Q: A phenylalanine on one of the target's helices lies against aromatic side chains of the starting minibinder. What are the two proteins?

The target, a DinB superfamily protein from Sphingobacteriaceae: MKDQHNTYIFRHIRTAILAFTEALTLKQLNEIPTGFNNNIIWNLGHLVATDQRILYIRSGLQPPVSSEFIGKYQKGTKPEFLIEEKEAIEIKRLLLWSVDRLEEDYNNKIFVNYEEWTTPYGNTISTFEEALAFLPFHEGLHRGAIIALKRHL

The starting binder: DDDDFSKEEFKEILKEISDLYREFAKKAREEGATTKEELLELLFEFMEEYEDDEEDYQVYASFGFIYFVINLYVSGKIKSLDDVDDDGDFLLR

The predicted pose of the binder on its target:
Amino acid sequence: MKDQHNTYIFRHIRTAILAFTEALTLKQLNEIPTGFNNNIIWNLGHLVATDQRILYIRSGLQPPVSSEFIGKYQKGTKPEFLIEEKEAIEIKRLLLWSVDRLEEDYNNKIFVNYEEWTTPYGNTISTFEEALAFLPFHEGLHRGAIIALKRHL
Amino acid sequence: DDDDFSKEEFKEILKEISDLYREFAKKAREEGATTKEELLELLFEFMEEYEDDEEDYQVYASFGFIYFVINLYVSGKIKSLDDVDDDGDFLLR
């Protein structure tokens, strides 16, 4: 049996985030409430950009998601322009598509090497498997950020 | 170096999710679950139990956190699920 445990939690959390944001309008997705530095749509894009960097780039691989997308939503970025409906739809599509692609790539055994790094929380991520275990936690944090943003809409 | 949350924000989140984490850890201790497979199966049962609470952000943040802690435990980075504290110091041990 394939070890589906490695991606099950990851997929579950993303599915829940998509359900939680499903009814939000494009205006709400773009809103940067007073006291915040980003918006819900940025957080959704950031989830995709982060998994591409942490799983693929740290493995020495070219990510299946474009470098332009990753550059727009990676850590250190912020919303600078309103996101149009087409891009919001694409971000939501990528949230599940990237998990599907990750599961395929994992089963094809392309993740051979991993460039170690240390999180701001103090723990070191030294292997692809450790990175995969870390991402569900990181995504739970961003779900908290999305909930906080939604409360101020 | 690439995280969106400060250590202080992380500690506040830990306090918010601690009740569900403690419930999971208690269940794992009572079941004698110690292997990765046993702990993950228990987590999946736990997630099914909270299926109707999916609009509560604390539930899903807890699932991600529990999964992360299970991997710290089975890799030997922490010695017990009870080593998890509200201050995050268990990550520095």
């Amino acid at each position: 049996m394939k070890d589906q445990h490695n991606t099950y939690i990851f997929r579950h959390i993303r599915t829940a985030i998509l359900a939680f944001t499903e009814a939000l309008t494009l205006k709400q997705l773009n809103e940067i409430p007073t006291g915040f530095n980003n918006n819900i749509i940025w957080n959704l894009g950031h989830l995709v950009a982060t998994d591409q960097r942490i799983l693929y780039i740290r493995s020495g691989l070219q990510p299946p998601v474009s470098s332009e997308f990753i550059g727009k939503y990676q850590k250190g970025t912020k919303p600078e322009f309103l996101i149009e409906e087409k891009e919001a739809i694409e971000i939501k599509r990528l949230l599940l598509w990237s998990v599907d692609r990750l599961e395929e790539d994992y089963n094809n055994k392309i993740f051979v090497n991993y460039e170690e790094w240390t999180t701001p929380y103090g723990n070191t991520i030294s292997t692809f498997e450790e990175a995969l275990a870390f991402l569900p936690f990181h995504e739970g944090l961003h779900r908290g950020a999305i909930i906080a943003l939604k409360r101020h809409l | 170096d690439d995280d969106d949350f400060s250590k202080e924000e992380f500690k506040e989140i830990l306090k918010e999710i601690s009740d569900l984490y403690r419930e999971f850890a208690k269940k794992a201790r009572e079941e004698g679950a110690t292997t990765k497979e046993e702990l993950l199966e228990l987590l999946f049962e736990f997630m099914e139990e909270y299926e109707d609470d999916e609009e509560d952000y604390q539930v899903y943040a807890s699932f991600g956190f529990i999964y992360f802690v299970i991997n710290l435990y089975v890799s030997g980075k922490i010695k017990s699920l009870d080593d998890v504290d509200d201050d995050g110091d268990f990550l520095l041990r």

A: That residue is the target's Phe137. All structures and changes in binding described here are computed predictions, unconfirmed by measurement.

Q: Round one puts serine in place of the binder's Asp1 and glutamate in place of Asp3. Asp1 grazes target Lys75, while Asp3 hydrogen-bonds to Lys75 and Tyr121. What happens?

A: The ranking hardly moves, so the starting design stays. Glu3 rests on target Pro120 without those hydrogen bonds, suggesting they matter little here.

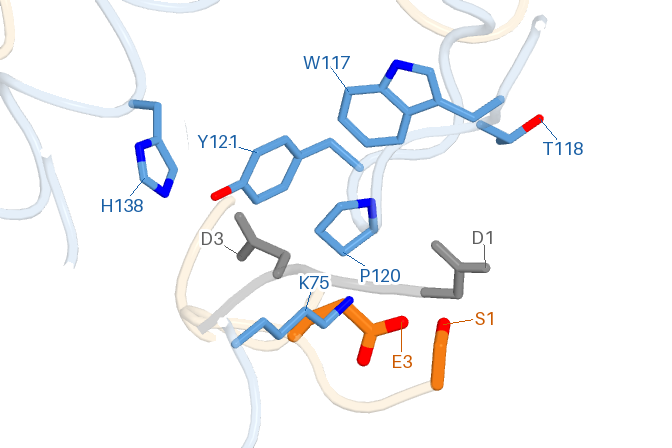
Ser1 and Glu3 near target Lys75, Pro120 and Tyr121, with old side chains gray, new ones orange and target residues blue. Dashes in these pictures mark polar contacts in a single prediction; some don't hold up in repeat predictions, and the text doesn't count them.

Q: What about aspartate in place of Phe10, which lies against target Tyr121 and Phe137?

A: It ranks lower and is dropped. No reliable binding arrangement emerges; a small, charged group probably suits those rings poorly.

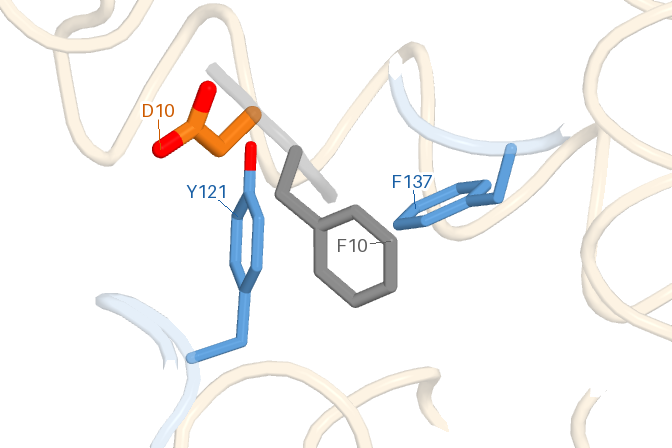
Aspartate in place of Phe10, with target Tyr121 and Phe137.

Q: And leucine in place of Asp2, which forms a salt bridge with target Arg53 and touches Lys75?

A: It ranks far higher and becomes the best design so far. Leu2 only brushes target Tyr121, but binder Tyr60 now meets target Ile13, and binder Ala61 meets Leu141. The gain may come from better seating of the binder's third helix.

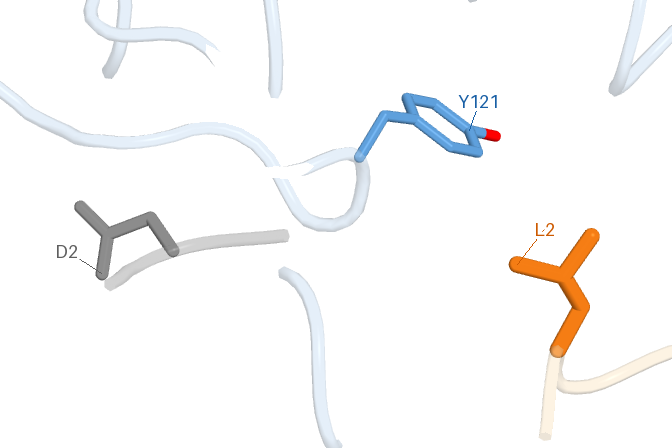
Leucine in place of Asp2 near target Tyr121, with the old binder overlaid on the new pose.

Q: Next, asparagine in place of Glu55 and tryptophan in place of Tyr57? Both originals hydrogen-bond to target Arg151, Glu55 through a backbone bond, and Tyr57 also covers Ile147 and Ala148.

A: The pair is expected to hurt badly and is discarded. Asn55 barely reaches Arg151, and Trp57 lies on target Gly144 instead. Losing the hold on Arg151 is a plausible cause.

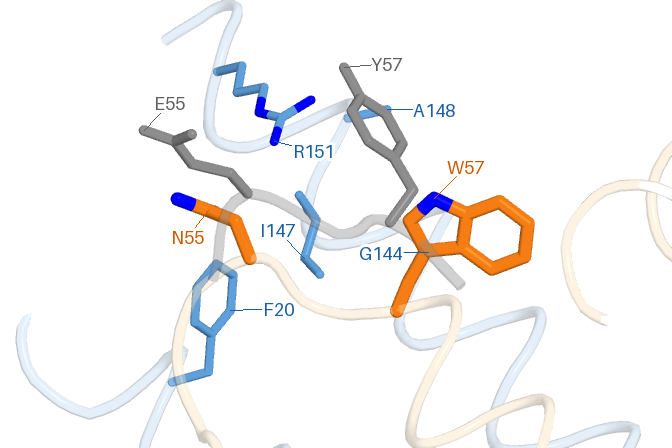
Asn55 and Trp57 with target Gly144, Ile147, Ala148 and Arg151.

Q: Serine in place of Gly64, with histidine in place of Lys77? Gly64 skims target Ile13, Pro136 and Phe137; Lys77 forms a salt bridge with Glu130.

A: This ranks far lower, with no dependable pose, and is set aside. Serine may crowd a tight spot, or the mostly neutral histidine may forfeit the charge pairing.

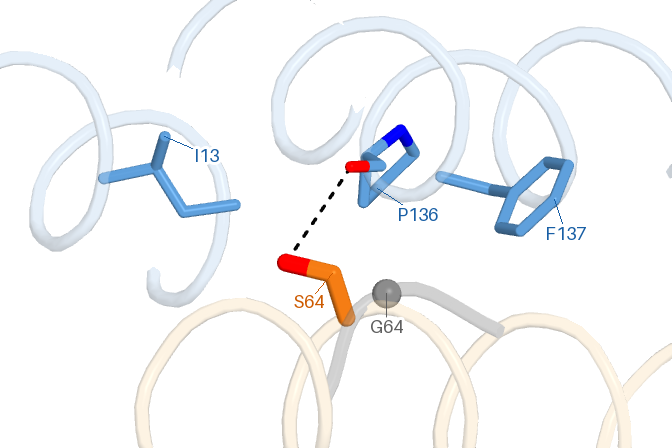
Serine in place of Gly64, with target Ile13, Pro136 and Phe137.

Q: Glutamate in place of Phe5, and serine in place of Leu91? The originals sit on target Ala145 and Asn123, respectively.

A: The variant underperforms heavily in silico and is not kept. The binder shifts: Glu5 grazes target Gly35, and Ser91 hydrogen-bonds to the backbone of Tyr121. That bond apparently cannot repay the lost hydrophobic packing.

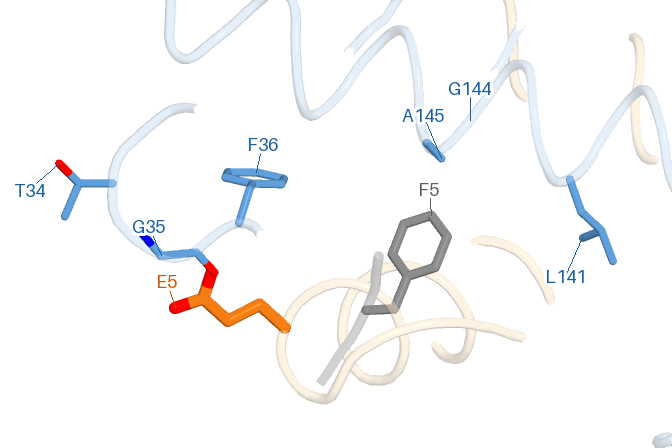
Glutamate in place of Phe5, with target Gly35, Leu141 and Ala145.

Q: How about threonine in place of Glu51, which hydrogen-bonds to target His12, and phenylalanine in place of Leu92, which touches target Gly122?

A: They rank much lower and are dropped. Neither new residue keeps a stable contact, and binder Tyr57 loses its packing against Arg151. Either substitution could be responsible.

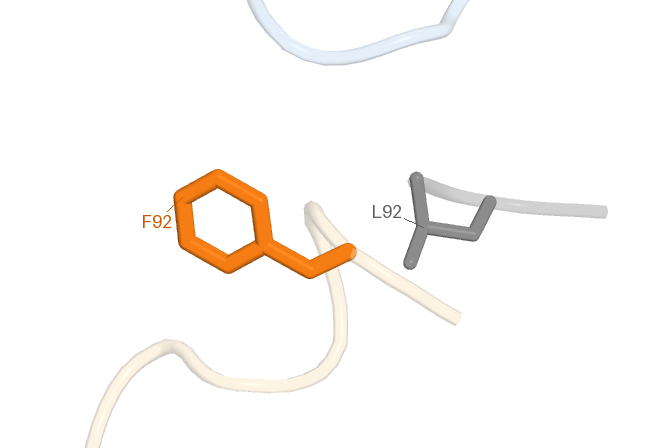
Phenylalanine in place of Leu92, with the old binder overlaid on the new pose and no target residue near enough to draw.

Q: And tyrosine in place of Phe10, which now leans on target Tyr121?

A: The ranking is about level, so phenylalanine stays. Tyr10 makes the same contact, presumably because the ring is preserved.

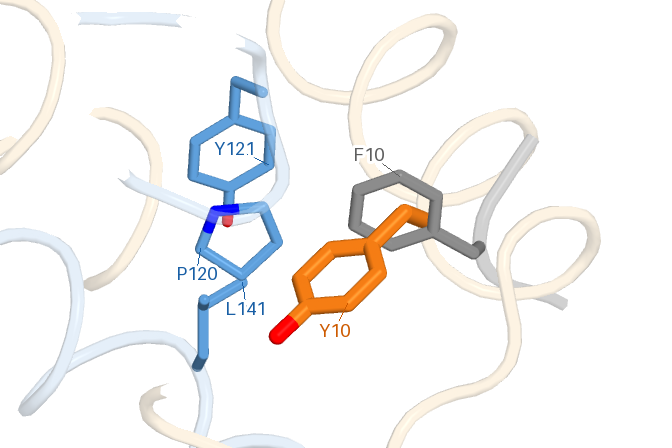
Tyrosine in place of Phe10 near target Pro120, Tyr121 and Leu141, with the old binder overlaid on the new pose.

Q: Phenylalanine in place of the binder's Ile13, plus tryptophan in place of Glu54? Ile13 meets target Leu141; Glu54 brushes Phe20 and Ile147.

A: A large loss is predicted, and neither is kept. Phe13 reaches target Phe137 as well as Leu141, and Trp54 settles on His12, but the hydrogen bonds from Glu51 to His12 and Glu55 to Arg151 vanish. The added bulk may displace that binder loop.

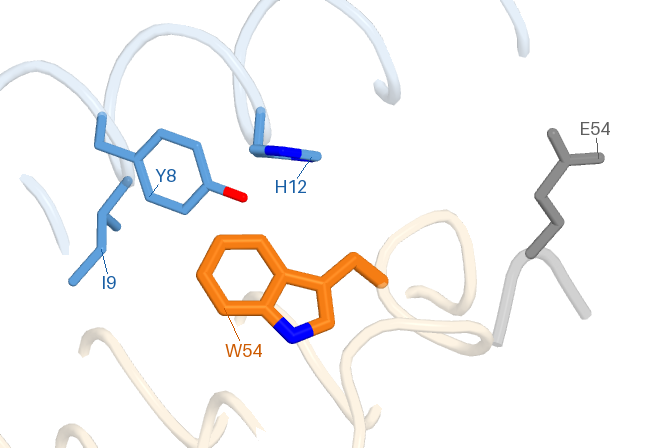
Tryptophan in place of Glu54 near target Tyr8, Ile9 and His12, with the old binder overlaid on the new pose.

Q: What of valine in place of Glu51, the partner of target His12?

A: This single substitution ranks far lower and is discarded. Valine makes no lasting contact, and a new salt bridge from binder Glu55 to Arg151 does not rescue it. Like threonine, it probably lacks the reach and the carboxylate to engage His12.

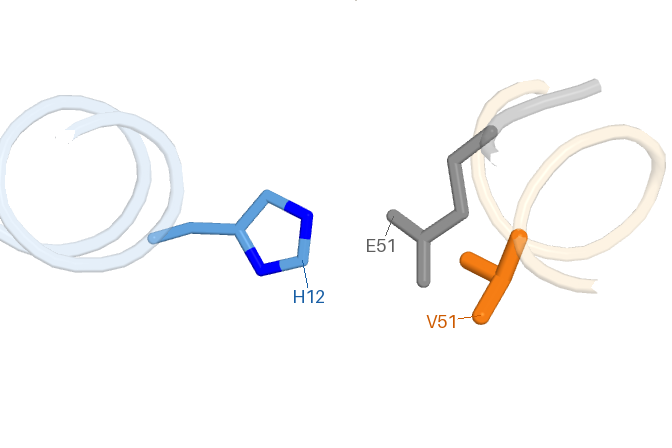
Valine in place of Glu51, with target His12.

Q: Asparagine in place of Asp3, now without a steady partner, and serine in place of Phe10, beside target Tyr121?

A: The pair underperforms sharply in silico and is dropped. Neither holds on to the target. The missing ring is the likelier cause, since aspartate at position 10 also ranks lower while tyrosine is tolerated.

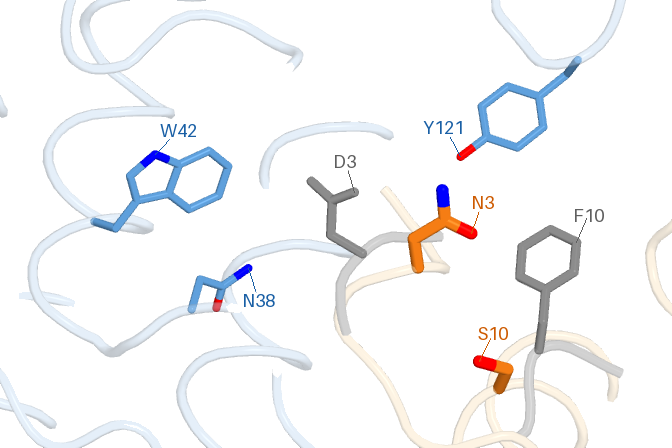
Asn3 and Ser10 with target Asn38, Trp42 and Tyr121.

Q: Valine in place of Leu40, which touches target His5, and glutamate in place of Phe65, which lies on target Phe137?

A: These are expected to hurt greatly and are left behind. No trustworthy pose results. A charge against Phe137 could explain it, though the shorter valine may contribute.

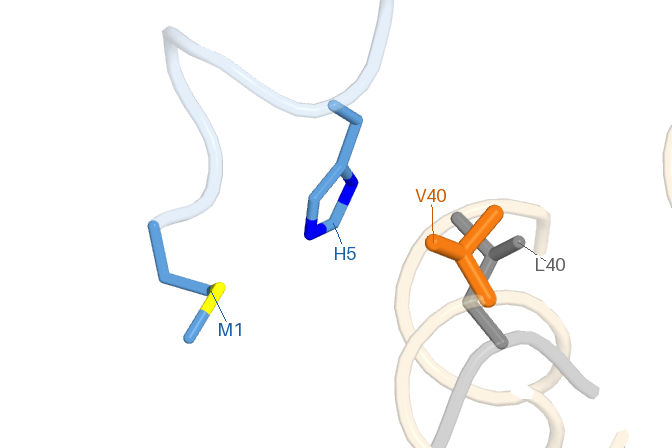
Valine in place of Leu40, with target Met1 and His5.

Q: Tyrosine in place of Phe10 again, with methionine in place of Leu14? Phe10 touches target Tyr121, while Leu14 has no consistent target contact.

A: This ranks higher and becomes the best design so far. Both new residues reach target Phe137, and Tyr10 keeps Tyr121. Since tyrosine alone changes little, the long, flexible methionine probably makes the difference, perhaps in concert with it.

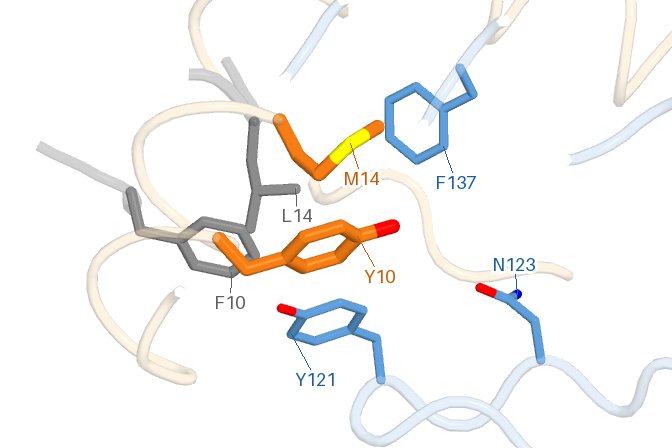
Tyr10 and Met14 near target Tyr121, Asn123 and Phe137, with the old binder overlaid on the new pose.

Q: Methionine in place of Leu72, and lysine in place of Asp89? Neither original stays in touch with the target.

A: The pair outperforms the best design so far in silico and replaces it. Met72 lies against target Glu130, while Lys89 skims Tyr121 through Asn123. Binder Gly88 and Phe90 gain backbone hydrogen bonds to Asn123, and binder Asp4 meets Trp42. The broader interface may explain the gain, though neither substitution can be credited alone.

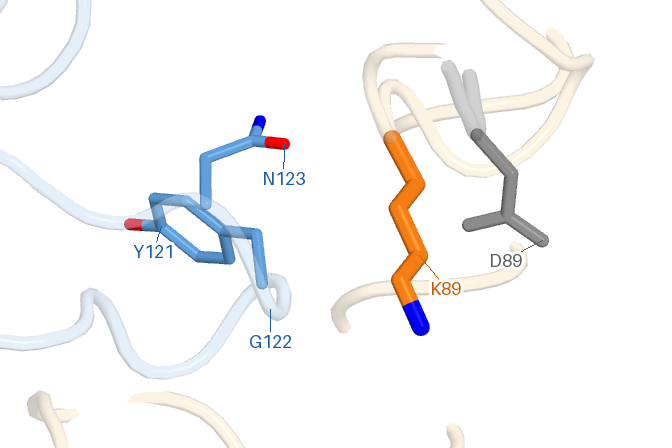
Lysine in place of Asp89, with target Tyr121, Gly122 and Asn123.

Q: Valine in place of Tyr57, and threonine in place of Phe68? Tyr57 engages target Ile147, Ala148 and Arg151; Phe68 covers Ile125, Ala133 and Phe134.

A: They rank far lower and are discarded. Val57 keeps Ile147 and gains a backbone hydrogen bond to target Arg143, while Thr68 bonds to the backbone of Ala133. But the binder shifts, and its Tyr10 and Ile17 leave Phe137. Smaller side chains probably cannot fill the rings' spaces.

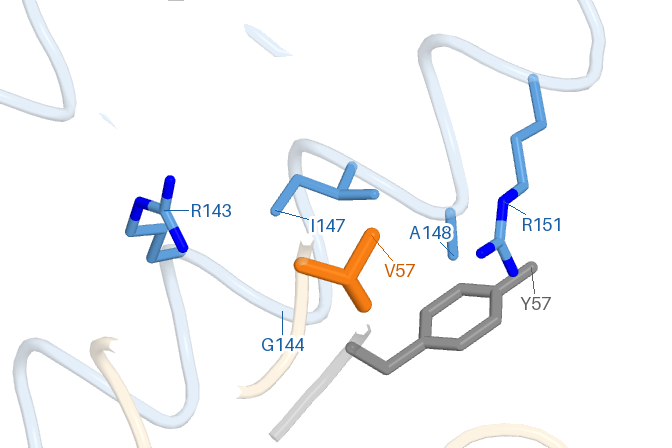
Valine in place of Tyr57, with target Arg143, Ile147, Ala148 and Arg151.

Q: Which design is best overall?

A: The one carrying Leu2, Tyr10, Met14, Met72 and Lys89. It ranks far above the start, with a confidently predicted interface.

Its sequence: DLDDFSKEEYKEIMKEISDLYREFAKKAREEGATTKEELLELLFEFMEEYEDDEEDYQVYASFGFIYFVINMYVSGKIKSLDDVDDDGKFLLR

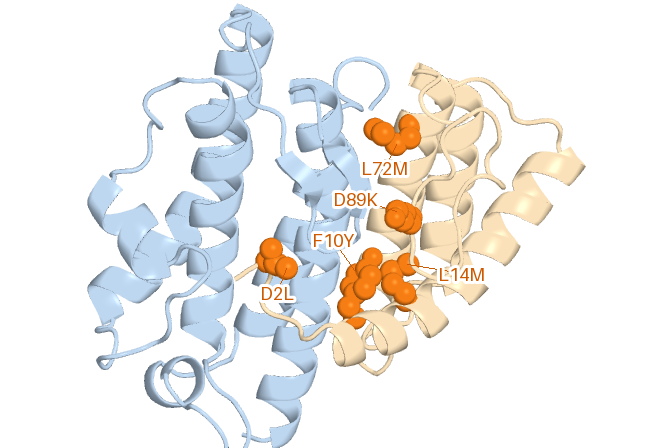
The final complex, with the target pale blue, the binder pale orange and side chains that differ from the start as orange spheres.

Q: What does this target want from a binder?

A: The predictions favor hydrophobic cover for target Tyr121, Phe137 and Leu141, supplied by an aromatic ring at binder position 10 together with Phe5, Ile13, Met14 and Phe65. They also favor leucine over aspartate at position 2, and glutamate at 51 to hydrogen-bond with target His12.

Evidence from paired substitutions is less certain, but supports binder Tyr57 against target Arg151, Phe68 against Phe134, Lys77 and Met72 beside Glu130, Lys89 near Asn123, and glycine at 64. The predictions disfavor replacing interface rings with small or charged side chains, and adding bulk around the loop that holds His12 and Arg151.